A minibinder against an AraC family transcriptional regulator

The surface this binder covers is built around a set of beta strands, bordered by loops and short stretches of helix, with aromatic and aliphatic side chains interspersed with arginines. It belongs to an AraC family transcriptional regulator from Alphaproteobacteria. Every complex described here is a computed model, and every outcome is a prediction drawn from such models rather than a measurement.

Target sequence: MTDLFNCNAADPTIAGSQWVYWRPMIDGISELGLLRGRGSELAMHFHEEFQVTFVLAGRRALQLGDAVIELTSRRCACIPAWTPHRSLEGSSDLVSVNAYLPAGDYAVSAMQAEIEREWRMVEGFEWRDLAALIRAHKGGCAADRSIALRPDRQESVSRRASRTGQSREGFSRAFAKRYGMPPHAFELIGRLNRARDLLRAGEAVAATAAETGFADQSHLGRWFRRAFGATPGRYRLG

Starting binder sequence: GEEELKKILRFIFTMFLAFFDDSDFSNEEIEKQFESFMSFLYFLFATNEDEKKVFKKMLKKFTKELKEHLAQ

Here is the predicted structure of the unmutated complex.
């Protein structure tokens, strides 16, 4: 057996993160995010993956637009692709899993209802059933297809404002109302998502920072942690 | 407590098995993924001496169960 405890013991600050990401090489699941204890609060963000959030112990809260969704043990929430959301601080005994699914249409309401129904009926809901359930709900009905607001990543806020004929202030207010965050924040989250893609592909953190327009690794790291909870280096190792 | 941690780790291990049962991965690849997975769980669940003890016990148990599962 490989010595699984022979990790980088010289860097104990890695153990301080409340968020751990792991990427199974499995069709249908892009990534798992695991969270334990305090430190669940994140900045408002979005990503291309469809997200299913499960609470295994404790309480967790999510903000989607103006709504706050509270989850306790054996509850889940489905967050469609590109939907702005924010993780709020949960209970100190929280254990939660985010499953990030490839971009696509899913039968959101039906899937969420079935997951919670199965969880209530059996102690220790089996993941084999969950994976099959997720696959069965891919390509859901049009009424459940929440078309997330996909940003135009190639056009600056200033150019977009000029094209519409609005003042900068008027455009920014309309943008924030529509997208749940100011235009500058929206563009920043877009760059952070590109950083996630590069780190998943194995790119070094310094190269990632340069390629995504951050001044250095520390600059990328501060924003990456605020949005995703983990350092870029820890995230890359997933 | 200790029993809750064991239940949580068991649930997560069952998730691991389910995800790889439908895959074309070799046993070697699955074992590599398992080692990676347990390393990330260690950072999350082995934060004090009592938890480290529980984690090590469950790691031995899951490793044996994985090998038995793959031998089928």
């Amino acid at each position: 057996m490989t010595d699984l405890f022979n990790c980088n013991a010289a860097d104990p600050t890695i153990a301080g993160s409340q968020w751990v990401y792991w990427r199974p090489m499995i069709d249908g699941i892009s990534e798992l995010g695991l969270l334990r204890g305090r430190g669940s609060e994140l900045a408002m963000h979005f990503h291309e993956e469809f997200q299913v959030t499960f609470v295994l112990a404790g309480r967790r809260a999510l903000q989607l637009g103006d709504a706050v969704i509270e989850l306790t043990s054996r509850r889940c929430a489905c967050i469609p692709a590109w939907t702005p959301h924010r993780s709020l601080e949960g209970s100190s005994d929280l254990v939660s899993v985010n499953a990030y699914l490839p971009a696509g249409d899913y039968a959101v309401s039906a899937m969420q209802a079935e997951i919670e129904r199965e969880w209530r009926m059996v102690e220790g809901f089996e993941w084999r059933d969950l994976a099959a359930l997720i696959r069965a709900h891919k390509g859901g009905c049009a009424a459940d297809r929440s078309i997330a607001l996909r940003p135009d990543r190639q056009e600056s806020v200033s150019r977009r404002a000029s094209r519409t004929g609005q003042s900068r202030e008027g455009f920014s207010r309309a943008f924030a109302k529509r997208y749940g965050m100011p235009p500058h924040a929206f563009e920043l989250i877009g760059r952070l998502n590109r950083a996630r893609d590069l780190l998943r592909a194995g790119e070094a953190v310094a190269a990632t920072a340069a390629e995504t327009g951050f001044a250095d690794q520390s600059h990328l790291g501060r924003w990456f942690r605020r949005a995703f909870g983990a350092t870029p280096g820890r995230y890359r190792l997933g | 407590g200790e029993e809750e941690l064991k239940k949580i780790l068991r649930f997560i291990f069952t998730m691991f098995l389910a995800f790889f049962d439908d895959s074309d991965f070799s046993n070697e690849e699955i074992e590599k993924q398992f080692e990676s997975f347990m390393s990330f769980l260690y950072f999350l669940f082995a934060t004090n001496e009592d938890e480290k003890k529980v984690f090590k016990k469950m790691l031995k148990k899951f490793t044996k169960e994985l090998k038995e599962h793959l031998a089928q």

The binder has 72 residues and three helices. Helix 1 lies across target residues that include I26, L32, L56 and W127, helix 2 covers the target's V20, W22 and L34, and helix 3 reaches the target's R36. Each mutant is made from, and compared with, the best design so far, called the template. At first this is the starting binder.

The first mutant pairs E4I with I8L in helix 1 and is predicted to impair binding. In the template, the binder's E4 only grazes target A57, while its I8 rests on target V95. The mutant cannot be placed reliably on the target, so its new contacts are unknown. Leucine branches differently from isoleucine and may fit V95 less well, and E4I puts a hydrophobic group at the rim, but the two effects cannot be separated.

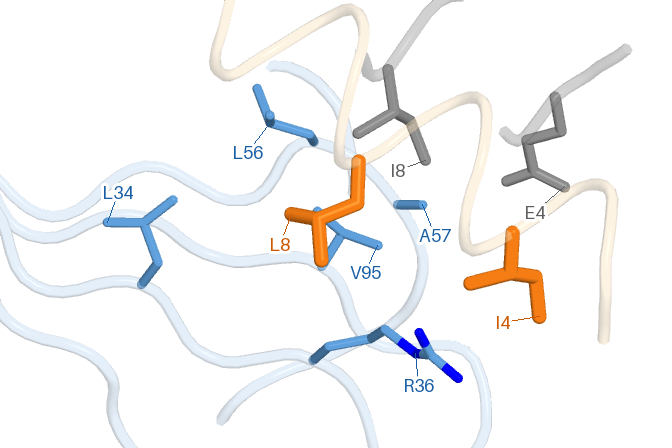
Binder changes I8L and E4I near target L56, A57 and V95, with old side chains in gray, new ones in orange and target residues in blue. Each close-up shows one of several predicted models, with close polar atoms joined by dashes; the text goes by what most predictions agree on, which may be fewer bonds.

Combining K7R and M15R, also in helix 1, is predicted to impair binding. The binder's K7 has only a marginal contact with target E123, whereas its M15 sits against target L32 and W127. No dependable complex emerges for the mutant. A charged arginine between those hydrophobic side chains is the likelier problem, although neither change is tested alone.

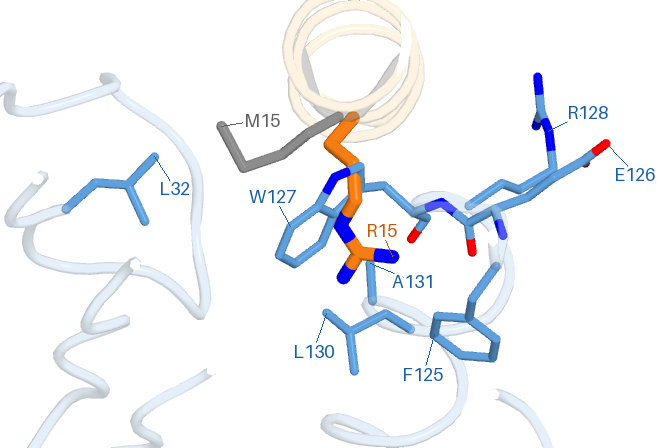
Binder change M15R, with the mutant laid onto the template's pose, near target L32, F125 and W127.

F19I, further along helix 1, is predicted to improve binding. The phenylalanine contacts target I26 and I29, and the isoleucine keeps both while adding target P24 and L32. The smaller, branched side chain seems to settle better into this aliphatic patch than a flat ring does. The gain comes even though the binder's F55 and L59 lose contact with target F5. F19I is carried forward in the template.

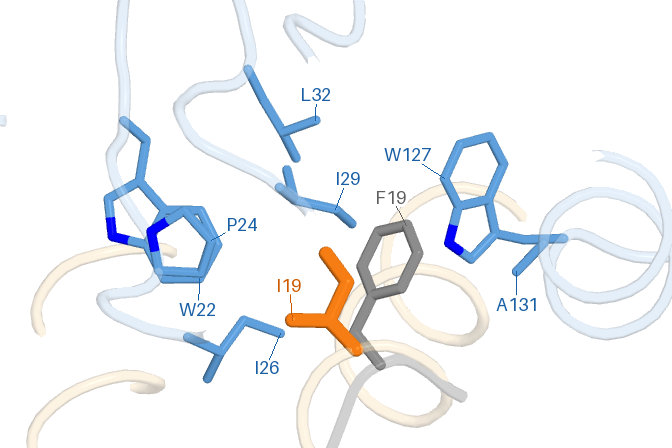
Binder change F19I among target P24, I26, I29 and L32.

In helix 2, F37V is predicted to impair binding severely. The template's F37 lies against target W22, and the valine mutant has no trustworthy placement. Valine is hydrophobic too, but it is probably too short to replace a ring against the broad tryptophan side chain, and it is less comfortable in a helix.

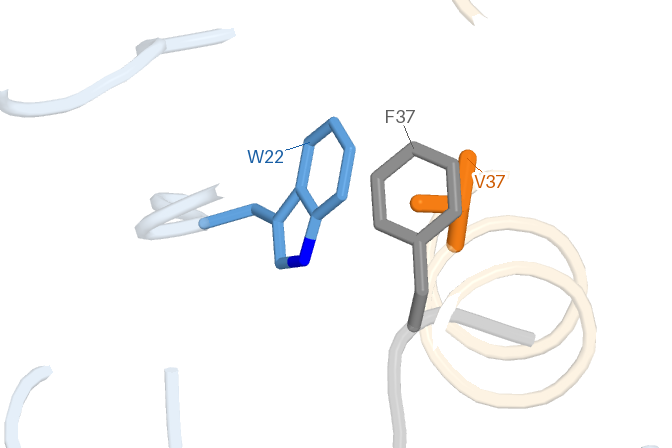
Binder change F37V beside target W22.

The next mutant carries D22S, in the loop after helix 1, and L44F, in helix 2, and is predicted to impair binding. The binder's D22 forms a salt bridge with target R135, which serine only brushes. Its L44 contacts target Q18, V20, L34 and R36; phenylalanine exchanges Q18 for target L35 and keeps the backbone hydrogen bond to R36. Elsewhere, binder F40 loses target L237 and G238, binder F45 gains a backbone hydrogen bond to R36, and binder F55 and L59 regain target F5. The cost could come from the lost charge pair, the adjustment around the larger ring, or both.

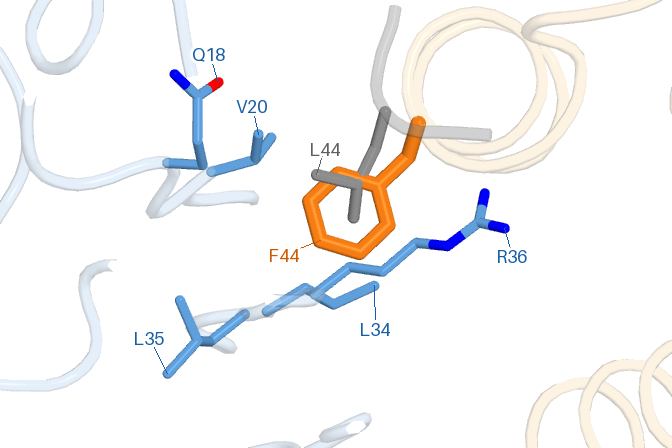
Binder change L44F near target Q18, V20, L34, L35 and R36.

A large loss in binding is predicted for L41W in helix 2. The leucine makes only glancing contact with target L34, and the position of the tryptophan mutant is too uncertain to interpret. A light contact need not mean there is room to spare: the bulky indole may crowd the target or disturb the binder's own helices.

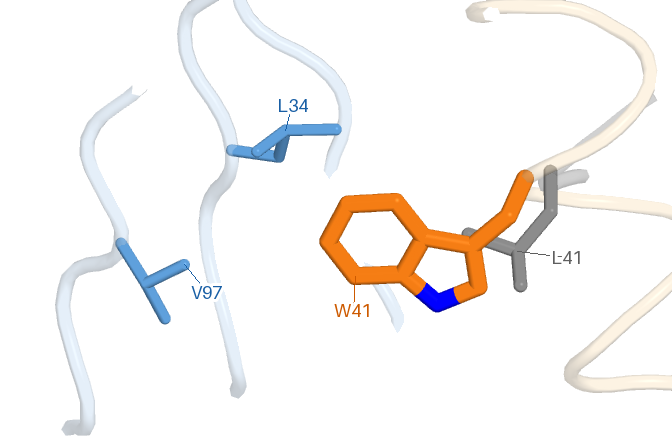
Binder change L41W near target L34 and V97.

Together, I12Y in helix 1 and L44Y in helix 2 are predicted to impair binding greatly. The template's I12 touches target L56, and its L44 nestles among target Q18, V20, L34 and R36. Modelling gives no reliable arrangement for the mutant. Each change replaces a compact aliphatic group with a larger ring whose hydroxyl needs water or a polar partner, so either could be responsible.

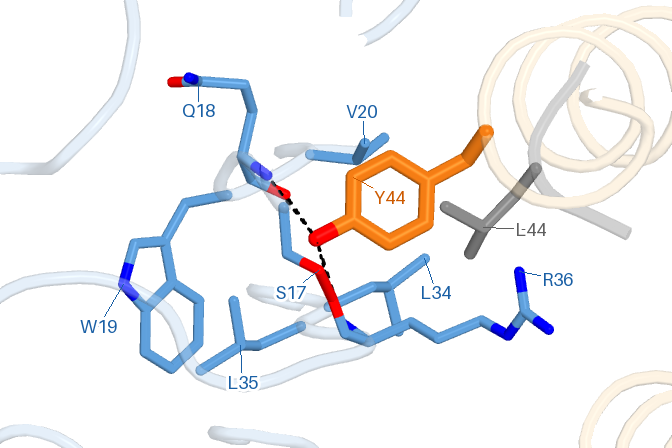
Binder change L44Y near target Q18, V20, L34 and R36.

E51D, which shortens an acidic side chain in helix 3 by one carbon, is predicted to impair binding. Both glutamate and aspartate form a salt bridge with target R36. Nearby, however, the backbone hydrogen bond to R36 moves from binder L44 to binder F45, L44 picks up target L35, and binder F40 loses target L237. The shorter acid may keep its partner only by forcing a less favorable fit around it.

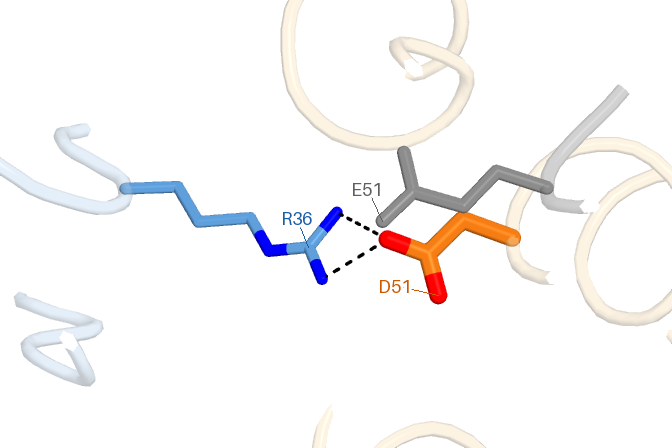
Binder change E51D beside target R36.

F45D in helix 2 is predicted to impair binding sharply. The phenylalanine lies against target R36 and V95, and the mutant yields no convincing complex. An acid next to an arginine might look attractive, but aspartate cannot cover V95 as a ring does, and it would probably pay a penalty for shedding water there.

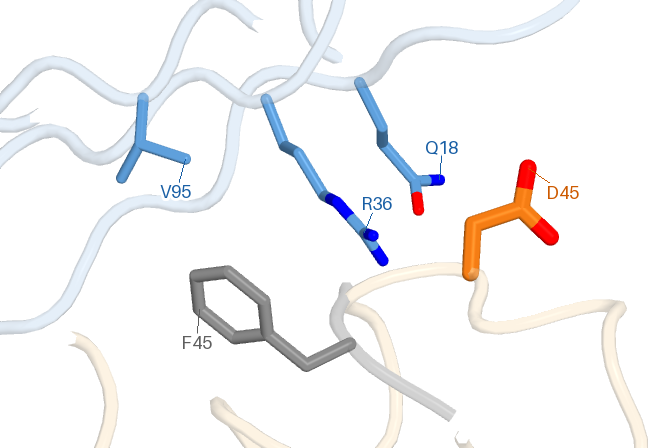
Binder change F45D, with the mutant laid onto the template's pose, near target Q18, R36 and V95.

Near the end of helix 1, F20G is predicted to impair binding heavily. The template's F20 fits against target W22, P24 and I26, and the glycine mutant cannot be positioned with confidence. Removing the side chain presumably leaves that patch uncovered, and glycine may loosen the helix as well.

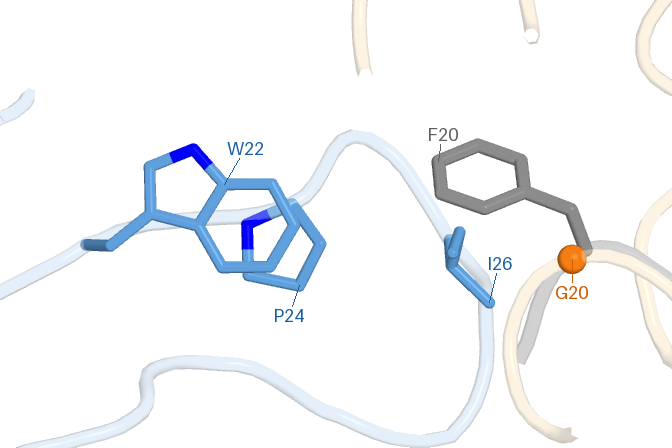
Binder change F20G near target W22, P24 and I26.

At the same position, F20L is predicted to impair binding, though less drastically. Leucine holds no consistent contact with the target, so the packing against target W22, P24 and I26 is gone, and a new contact between binder F11 and target F125 does not make up for it. Taken with the glycine result, this suggests that the site needs the reach and flat shape of a ring as well as hydrophobicity.

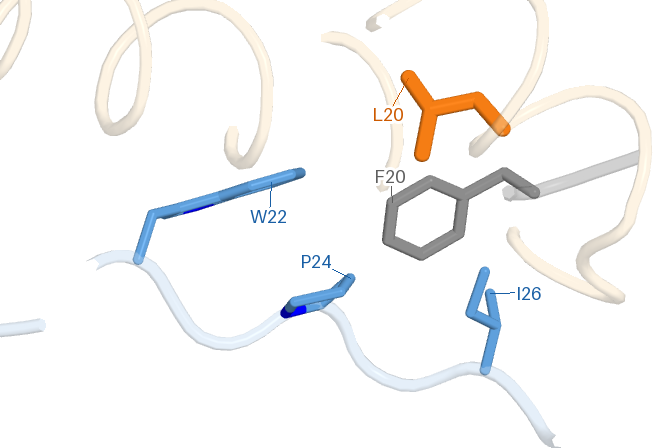
Binder change F20L near target W22, P24 and I26.

The helix 2 change Q33A is predicted to impair binding strongly. The glutamine only skims target W22, R23, P24 and M25, and the alanine mutant has no well-defined placement. Such light contacts do not explain so large an effect, although a long polar side chain may help seat this stretch of the target.

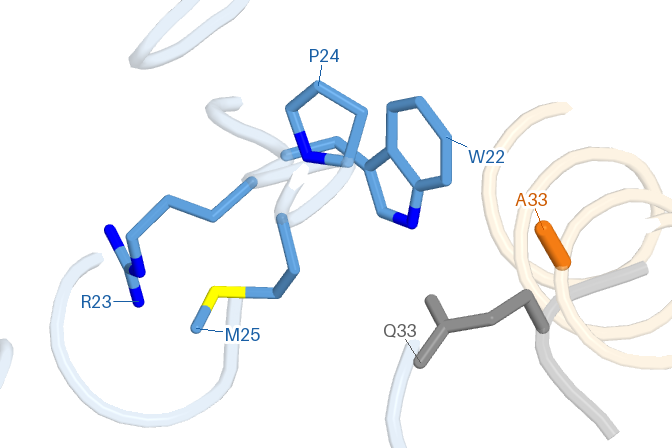
Binder change Q33A near target W22, R23, P24 and M25.

Together, T14N and A18G in helix 1 are predicted to improve binding greatly. The binder's T14 lightly touches target W127, and asparagine spreads similarly faint contact over target E126, W127 and R128. The binder's A18 rests on W127 and R128, whereas glycine merely grazes R128. These contacts do not account for the size of the gain. Losing the methyl group may let the helix settle differently while asparagine suits the charged rim, but neither change can be credited alone. Both join F19I in the template.

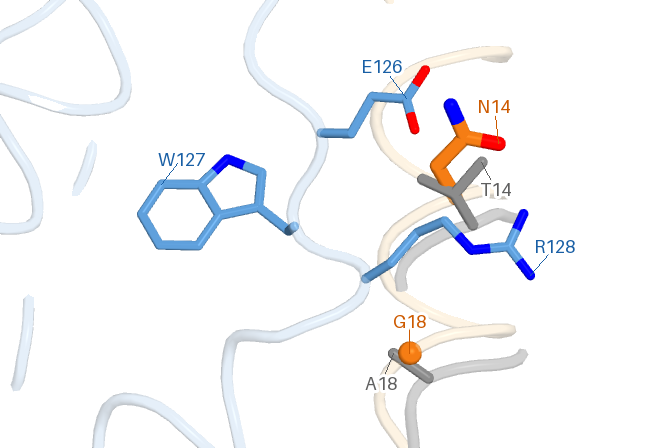
Binder changes A18G and T14N near target E126, W127 and R128.

On this template, F37N in helix 2 is predicted to impair binding severely. The change removes the ring that meets target W22, and no reliable complex results. Since a small hydrophobic residue and a small polar one both fare badly here, the likely common cause is the missing broad surface against the tryptophan.

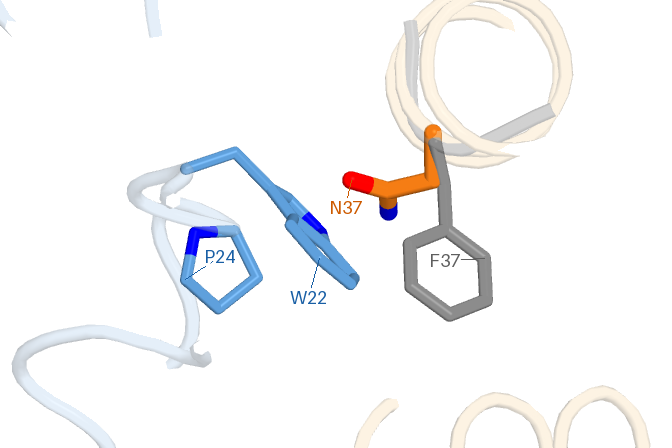
Binder change F37N near target W22 and P24.

For E51Q in helix 3, the prediction is a steep loss in binding. Glutamine has nearly the shape of glutamate but lacks the charge needed for the salt bridge with target R36. The mutant's contacts cannot be read with any certainty, yet so close a substitution points to the charge itself as important.

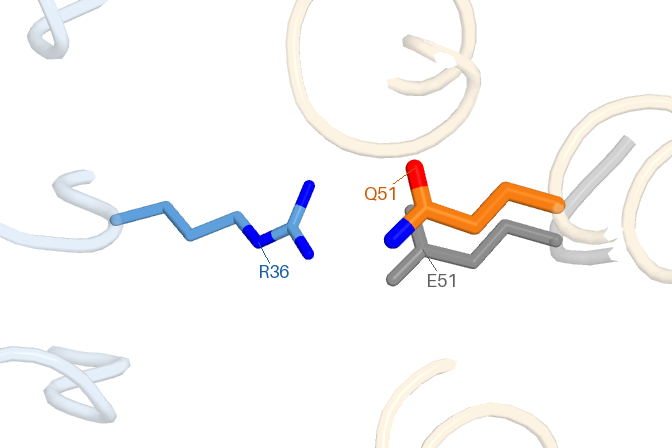
Binder change E51Q beside target R36.

E51D, now made in the template containing N14 and G18, is predicted to impair binding by a wide margin. As before, the salt bridge with target R36 survives, binder L44 gains target L35, and the backbone hydrogen bond to R36 passes from L44 to binder F45. The contacts do not show why the penalty is larger this time. Across the mutants at this position, both charge and length appear to matter.

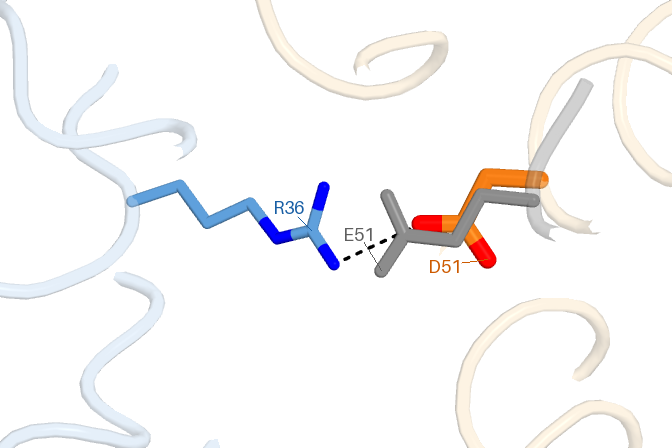
Binder change E51D with target R36.

F11V in helix 1 is predicted to leave binding essentially unchanged. The phenylalanine contacts target L56, W119, F125 and W127, and valine keeps only L56. Binder M15 also loses target L32, and binder I19 loses target P24. Why these losses cost so little is unclear, which is a reason not to judge a residue's importance from its contacts alone. The template keeps F11.

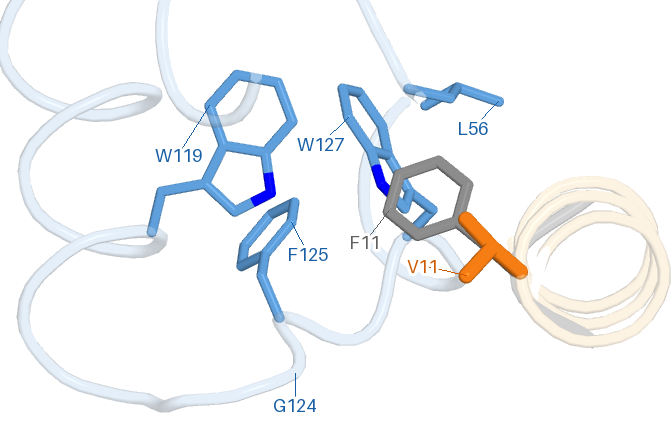
Binder change F11V near target L56, W119, F125 and W127.

F20Y, which adds a hydroxyl to a ring in helix 1, is predicted to improve binding. Tyrosine preserves the packing against target W22, P24 and I26 and adds a hydrogen bond to the backbone of P24. The binder's Q33 gains a hydrogen bond to the backbone of that same proline. Unlike glycine or leucine, tyrosine retains the aromatic shape, and the benefit plausibly comes from satisfying a backbone polar group beside the hydrophobic patch. F20Y is carried forward.

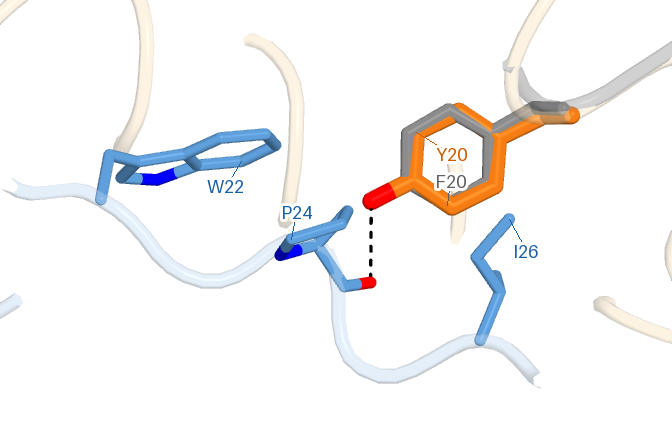
Binder change F20Y near target W22, P24 and I26.

The best design of the series carries T14N, A18G, F19I and F20Y. Its interface is modelled with confidence, and it is predicted to bind far better than the starting binder.

Its sequence: GEEELKKILRFIFNMFLGIYDDSDFSNEEIEKQFESFMSFLYFLFATNEDEKKVFKKMLKKFTKELKEHLAQ

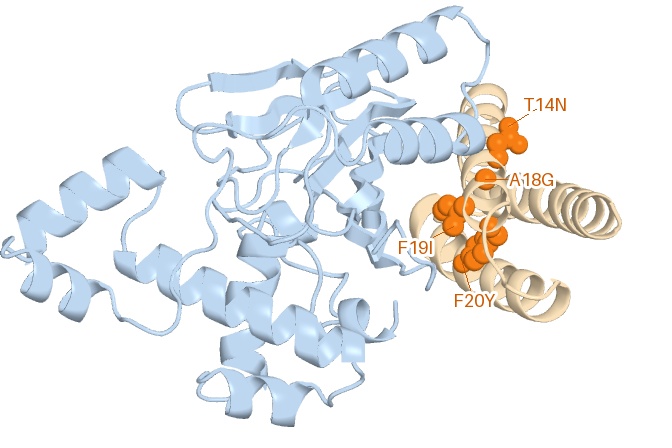
The whole final complex, with the target in pale blue, the binder in pale orange and the side chains that differ from the start as orange spheres.

Against this target, the predictions favor aromatic rings around the target's W22: phenylalanine at binder position 37, and at position 20 a tyrosine that also reaches the backbone of target P24, with glutamine kept at binder position 33. The adjoining aliphatic patch prefers isoleucine to phenylalanine at binder position 19. Beside target E126 to R128, the binder's N14 and G18 are favored as a pair, while its position 11 tolerates valine as well as phenylalanine.

Around the target's R36, the favored binder residues are F45 and E51, the latter with both its charge and its full length. The binder's hydrophobic I8, I12, M15 and L44, and its D22 opposite target R135, also look worth keeping, though that evidence comes only from paired changes. The predictions argue against shrinking binder positions 20, 33 and 37, placing tryptophan at 41, putting a charge into hydrophobic contacts such as that at 45, and shortening or neutralizing the acid at 51.